The starting design is a helical minibinder of 66 residues, and its target is an FeS-binding protein from Chloroflexota, possibly a single domain of it.

Target sequence: MSFLYGGPMSTHQLVRLTYPSNLLRVPVINQLIKEFDITVNILRAQIDAQNGWIDIELSGNMHIVEEAIQWLQNQGVKVEFIKE

Starting binder sequence: SEEARKKKEEIEERIRKIKEEYGEELPVLAQLADVFLENLENMPDEEAAGEHGEQNLVVLESILNN

The predicted pose of the binder on its target:
Amino acid sequence: MSFLYGGPMSTHQLVRLTYPSNLLRVPVINQLIKEFDITVNILRAQIDAQNGWIDIELSGNMHIVEEAIQWLQNQGVKVEFIKE
Amino acid sequence: SEEARKKKEEIEERIRKIKEEYGEELPVLAQLADVFLENLENMPDEEAAGEHGEQNLVVLESILNN
Repeated sequence: MSFLYGGPMSTHQLVRLTYPSNLLRVPVINQLIKEFDITVNILRAQIDAQNGWIDIELSGNMHIVEEAIQWLQNQGVKVEFIKE
Repeated sequence: SEEARKKKEEIEERIRKIKEEYGEELPVLAQLADVFLENLENMPDEEAAGEHGEQNLVVLESILNN
């Protein structure tokens, strides 16, 4: 294959998102799903009136997943890479 | 199957009721409920009625029992 043929560059990235208090009322996950062509699987969460974290799996094209993670960080969400 | 579709609908209704009852107080819970409902609507009934749908309820209920 001499042409620019490549297979899909897909990834599954498991992350913990920790919300700062000013983002607890912002629909960050809905915005993420609408802005990026990725699959988001929500695995577990701990949320109260003042604190919140969720564990999610981001799946899709590697570059898009990387852009989604940068977008989350730019919103002020703490992103930690985790293992299941 | 009709059994899976009916079970899926029961899970979806439970999620909607949780959102209606607690979503204003816990906005991130409302956000997760919306994501769950959209995902369940777009997957096969057998998958939605199984572990995926039940795990969605477990996540929401663990938030409420915190």

All structures and changes in binding described here are computed predictions, unconfirmed by measurement.

Helix 2 of the binder supplies most of the interface. Its V28, L32, V35 and F36 cover a largely hydrophobic surface formed by target Y19, L24, I29, I33, I42, I47 and I54, while its Q31 hydrogen-bonds to the target backbone. Helix 4 lies along a target strand, with binder I63 against target A45 and I47. Every swap is in the binder, and each variant is built on and compared with the best design so far.

## Variant 1: V28L

V28L lengthens a valine that touches target Y19, L24 and I47. The swap is likely an improvement, and it is carried forward. Leucine keeps target Y19 and I47 and exchanges L24 for G52, while binder N66 loses a hydrogen bond to target Q46. The extra carbon probably fills this hydrophobic site better.

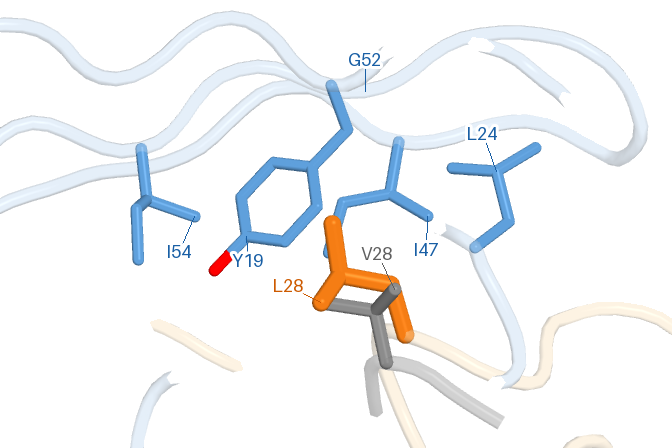
V28L, with the old side chain gray, the new one orange, and target Y19, L24, I47, G52 and I54 blue. Each close-up shows one of several predicted models, with close polar atoms joined by dashes; a bond that most other predictions lack is treated as absent in the text.

## Variant 2: L32G+V35M

L32G+V35M replaces a leucine resting on target I42 and I54 and a valine resting on target I29 and I42. In the model, this variant behaves as a severely compromised binder and is dropped. No reliable bound arrangement emerges. Glycine may leave a cavity and loosen the helix, and methionine may crowd its site, but their effects cannot be separated.

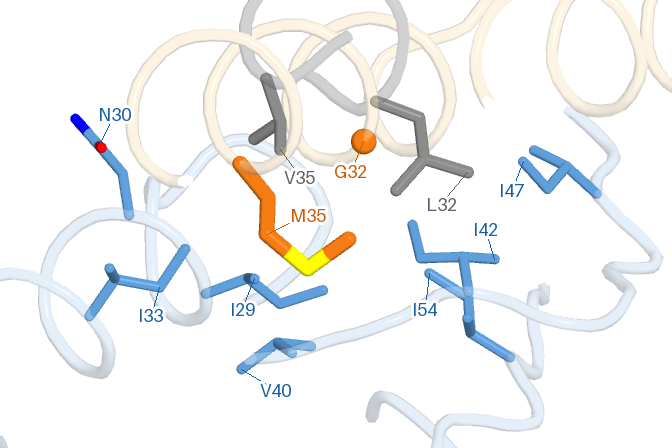
L32G+V35M among target I29, I33, I42, I47 and I54.

## Variant 3: I63M

I63M puts a longer, unbranched side chain where isoleucine meets target A45 and I47. The predicted consequence is that binding worsens, so isoleucine stays. Methionine reaches the same partners, and binder L26 gains contact with target I47. The contacts do not explain the loss, though ordering a more flexible side chain may carry a cost.

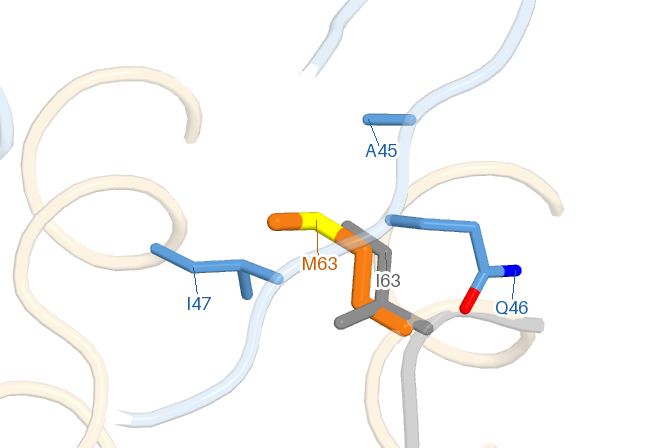
I63M beside target A45, Q46 and I47.

## Variant 4: L32K

L32K introduces a charge where leucine lies against target I42 and I54. The result is likely a far poorer binder than the best design so far, and it is discarded. The model cannot place it on the target with confidence, plausibly because lysine would have to shed its water among hydrocarbon side chains.

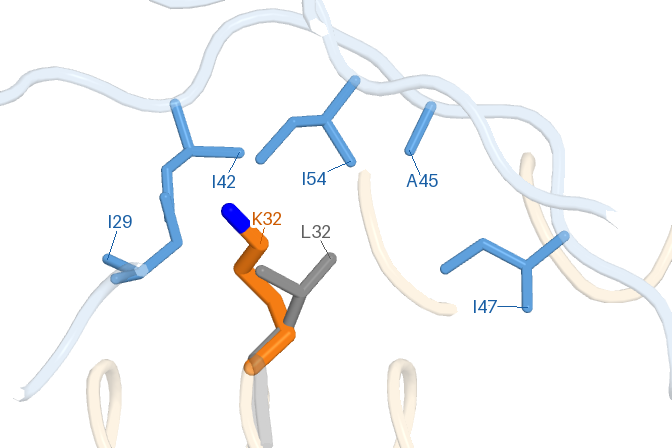
L32K laid onto the earlier design's pose, with target I29, I42, A45, I47 and I54.

## Variant 5: E25P

E25P changes a helix 1 glutamate that only grazes target A49. Once it is made, the binder is expected to grip about as tightly as before, and the swap is not kept. Proline makes the same glancing contact, suggesting that this position contributes little.

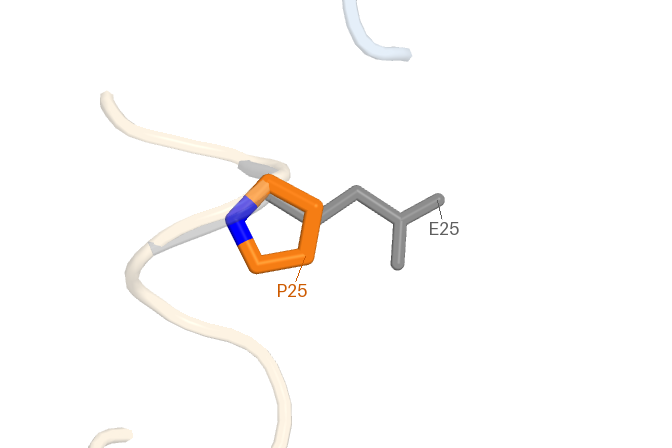
E25P, with no target residue close enough to draw.

## Variant 6: I63W

I63W brings a bulky ring system to the isoleucine's place on target A45 and I47. It is likely a large setback and is rejected. Tryptophan keeps target I47 but loses A45. Elsewhere, binder L28 and L29 gain contacts with target L24 and I47, respectively, and binder Q55 hydrogen-bonds to the backbone of target L43. The ring may be too large to fit without shifting the binder.

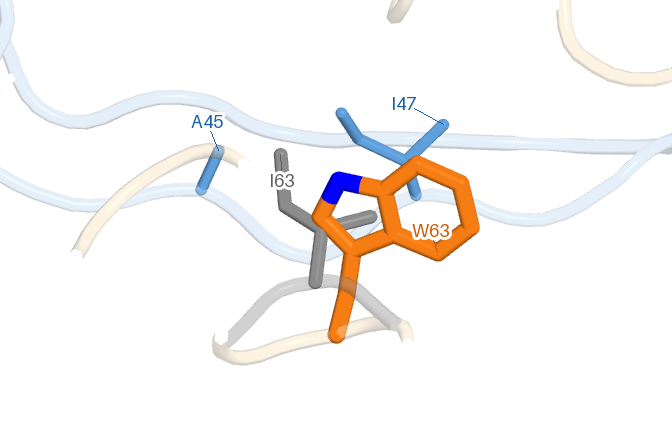
I63W beside target A45 and I47.

## Variant 7: E12M

E12M replaces a helix 1 glutamate that has no lasting contact with the target. The variant behaves as an improved binder in the prediction, making E12M+V28L the best design so far. Methionine also stays off the interface, although binder L28 now touches target L24. Any benefit is presumably indirect, perhaps through the packing of the binder's own helices.

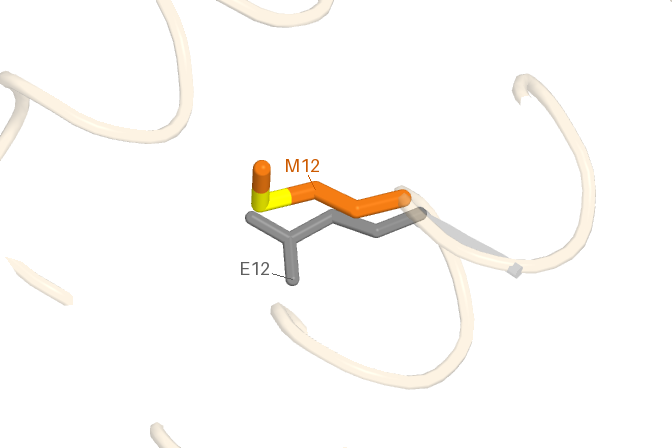
E12M, with no target residue near enough to show.

## Variant 8: F36M+V58E

F36M+V58E changes a phenylalanine lying on target I42 and a helix 4 valine with no consistent target partner. Predicted binding improves greatly, and both swaps are carried forward. Methionine keeps target I42, glutamate finds no steady partner, and binder N39 gains a hydrogen bond to the backbone of target V40. A slimmer residue at 36 may let helix 2 settle closer, and glutamate suits a helix better than valine does, but neither swap is tested alone.

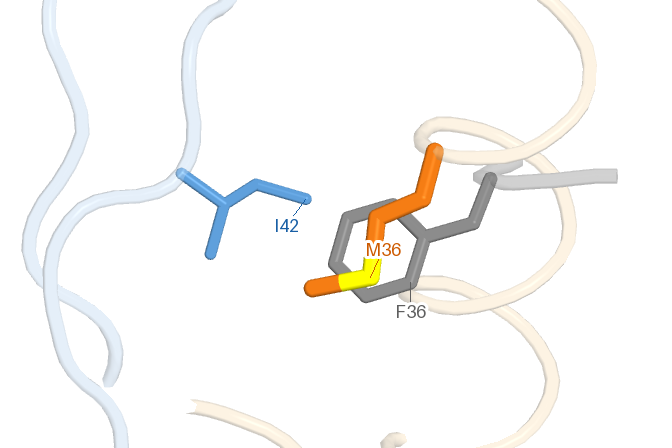
F36M beside target I42.

## Variant 9: E25W

E25W places a large aromatic residue where glutamate brushes target A49. This binder is likely on par with the best design so far, which stays unchanged. Tryptophan makes no persistent target contact, while binder N66 comes to rest on target Q46. Position 25 again appears peripheral.

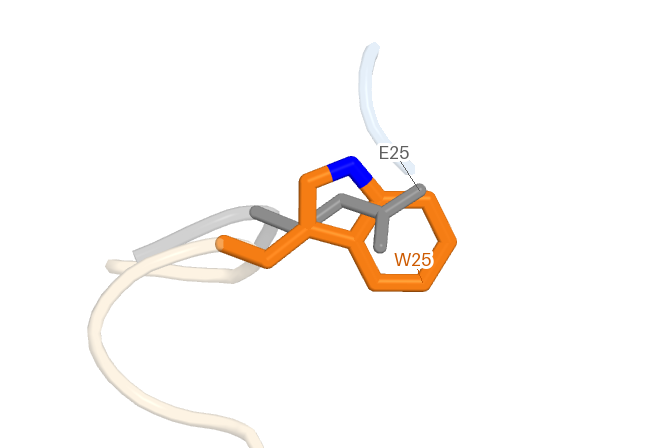
E25W, with no target residue within drawing range.

## Variant 10: Q31K

Q31K replaces the glutamine that touches target P27 and hydrogen-bonds to the backbone of target V26, V28 and I29. With this swap, the binder is expected to grip far more loosely, so glutamine stays. No dependable binding pose is found. Glutamine's amide both donates and accepts hydrogen bonds, whereas lysine's amino group only donates and probably cannot satisfy this stretch of backbone.

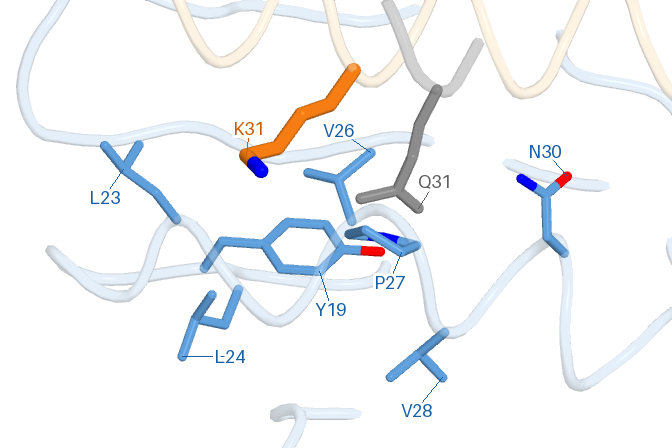
Q31K near target Y19, L24, V26, P27, V28 and N30.

## Variant 11: V59W

V59W enlarges a helix 4 valine that sits against target R44. It is likely a major setback and is not adopted. Tryptophan touches target I42 and L43 instead. Binder L26 gains target I47, but binder M36 loses target I42 and binder I63 loses target A45, which suggests that the ring wedges the surfaces apart.

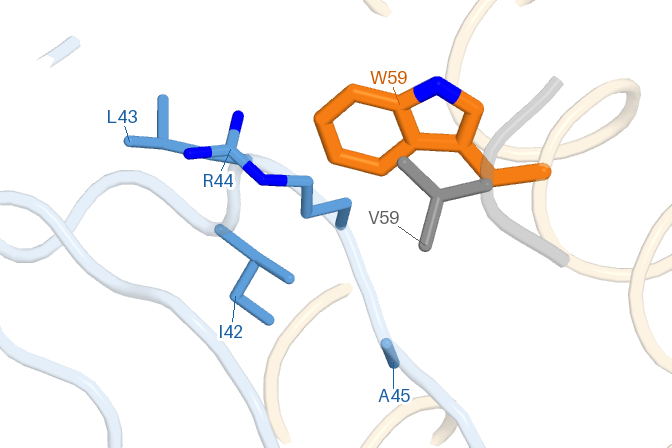
V59W along target I42, L43, R44 and A45.

## Variant 12: L28I

L28I moves the branch point of the leucine contacting target Y19, L24, I47 and G52. The modelled variant is roughly equivalent to the best design so far, and leucine is retained. Isoleucine keeps only target Y19 and I47, and binder L26 loses target D48. Binder Q31 adds contact with target I29 and a hydrogen bond to the backbone of target N30, while binder Q55 meets target L43. These gains and losses may cancel.

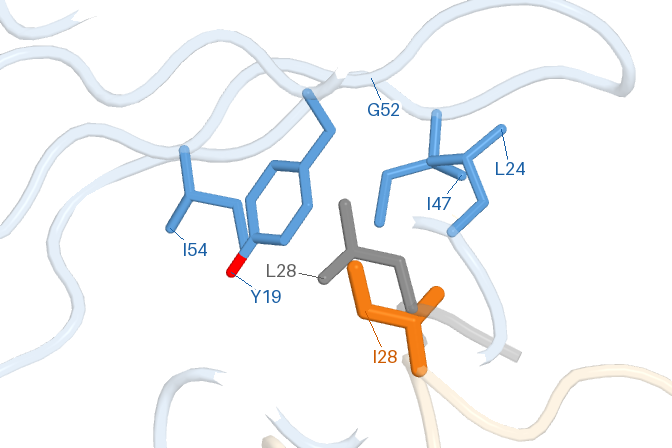
L28I among target Y19, L24, I47, G52 and I54.

## Variant 13: I63A

I63A trims the isoleucine on target A45 and I47 to a methyl side chain. Predicted binding holds, and the swap is not carried forward. Alanine touches both partners, and its backbone hydrogen-bonds to that of target I47, which binder L26 and L29 now also reach. A closer approach may make up for the lost bulk.

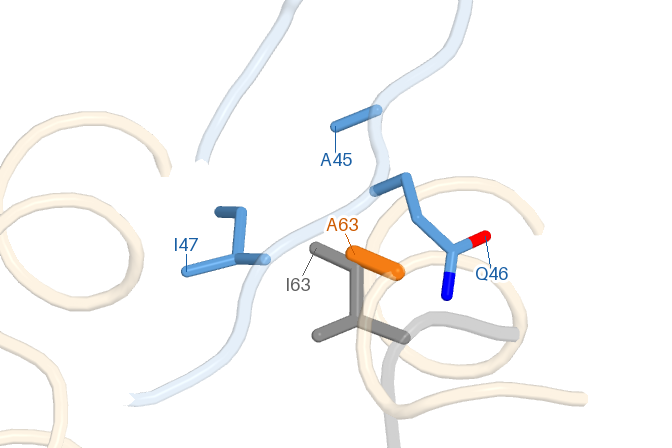
I63A beside target A45, Q46 and I47.

## Variant 14: V59F

V59F substitutes an aromatic residue for the valine against target R44. This likely makes a much poorer binder, and valine remains. Phenylalanine spreads over target I42, L43, R44 and A45, and binder L26 gains target I47. As with tryptophan, the space seems too narrow for a ring, so touching more residues need not mean a better fit.

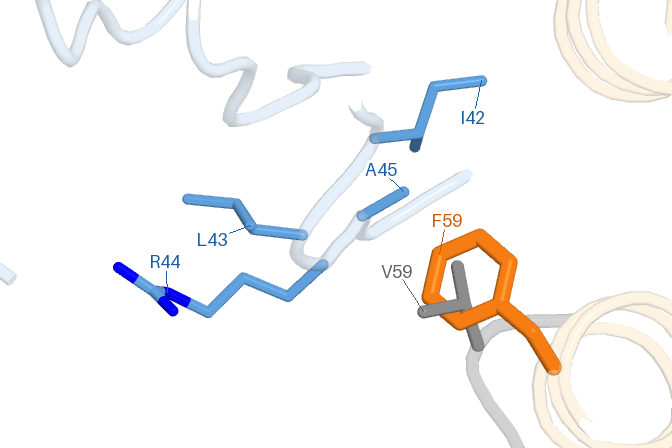
V59F along target I42, L43, R44 and A45.

## Variant 15: V35T

V35T exchanges a methyl group for a hydroxyl on the valine touching target I29, I33 and I42. Once it is made, the binder is predicted to grip more loosely, and the variant is set aside. Threonine keeps target I29 and I42 but loses I33. Because the shape hardly changes, polarity in a hydrophobic patch is the probable cause.

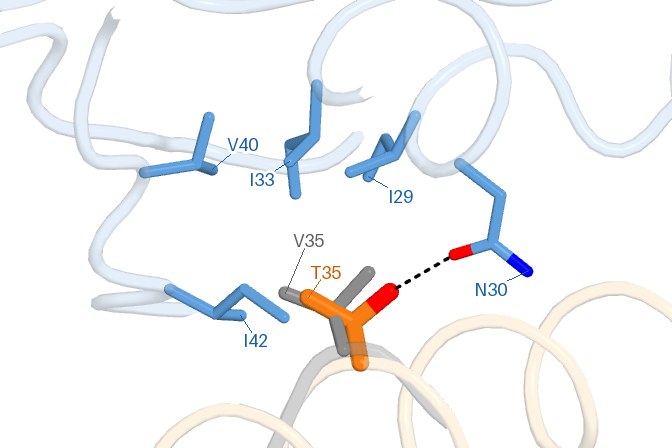
V35T among target I29, N30, I33, V40 and I42.

## Variant 16: I63M

I63M again replaces the isoleucine on target A45 and I47, now in a design that also carries E12M+F36M+V58E. Here it is likely a severe setback and is rejected. Methionine keeps both partners, but binder L26 loses target D48. The larger penalty suggests that a swap's cost depends on the surrounding design.

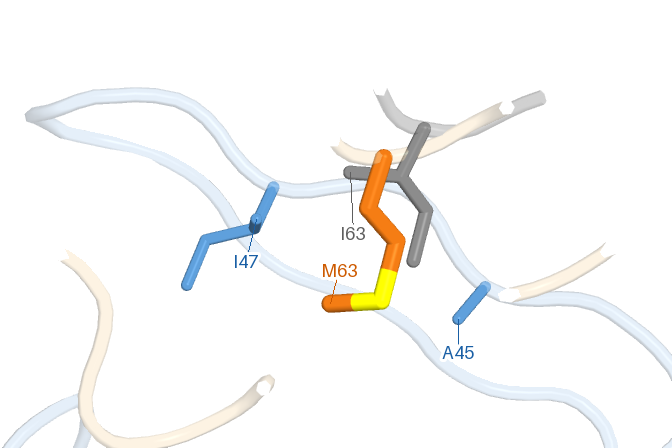
I63M beside target A45 and I47.

## Variant 17: I63T

I63T puts a small polar residue in place of the isoleucine against target A45 and I47. The variant behaves as a compromised binder in the model and is not kept. Threonine touches target I47 and hydrogen-bonds to the backbone of target A45. Since alanine is tolerated, small size is an unlikely cause, and the new bond may simply not repay stripping water from the hydroxyl.

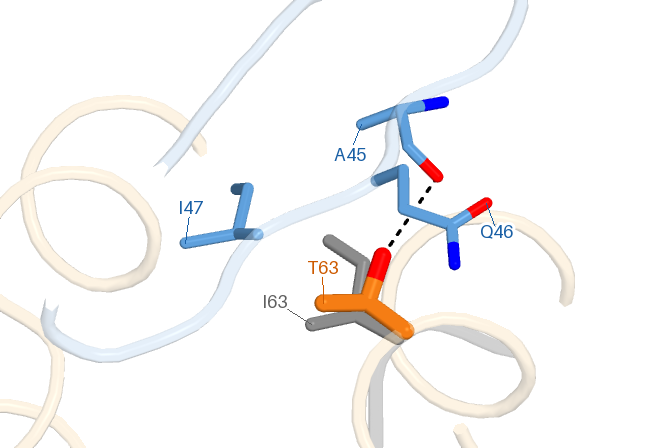
I63T beside target A45, Q46 and I47.

## The resulting design

The best design overall is E12M+V28L+F36M+V58E, which has a confidently modelled interface and is predicted to bind far better than the start.

Final binder sequence: SEEARKKKEEIMERIRKIKEEYGEELPLLAQLADVMLENLENMPDEEAAGEHGEQNLEVLESILNN

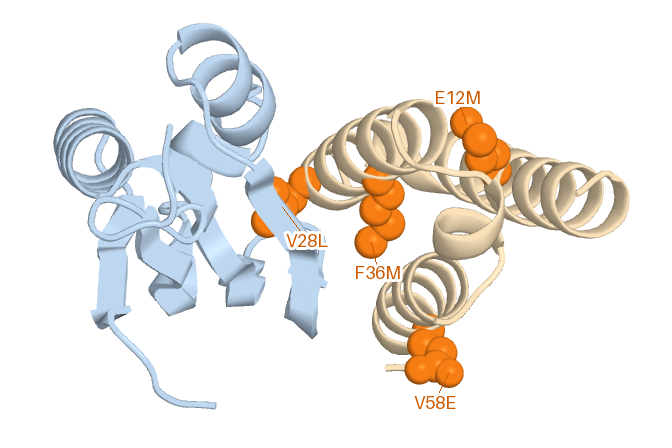
The whole final complex, with the target pale blue, the binder pale orange, and side chains that differ from the start as orange spheres.

The predictions favor a binder whose helix 2 lays aliphatic side chains across the target's isoleucine-rich surface: leucine or isoleucine at 28, leucine at 32 and valine at 35. Binder Q31 anchors this face with an amide that pairs with the target backbone, and binder N39 adds another hydrogen bond. Methionine at 36 and glutamate at 58 are favored as a pair. Away from the main interface, methionine is preferred to glutamate at binder position 12, while position 25 tolerates very different residues.

On binder helix 4, the predictions favor compact, nonpolar side chains against the target strand: valine at 59 and isoleucine or alanine at 63. They disfavor aromatic rings at either site, methionine at 63, threonine at 35 or 63, and lysine at 31 or 32.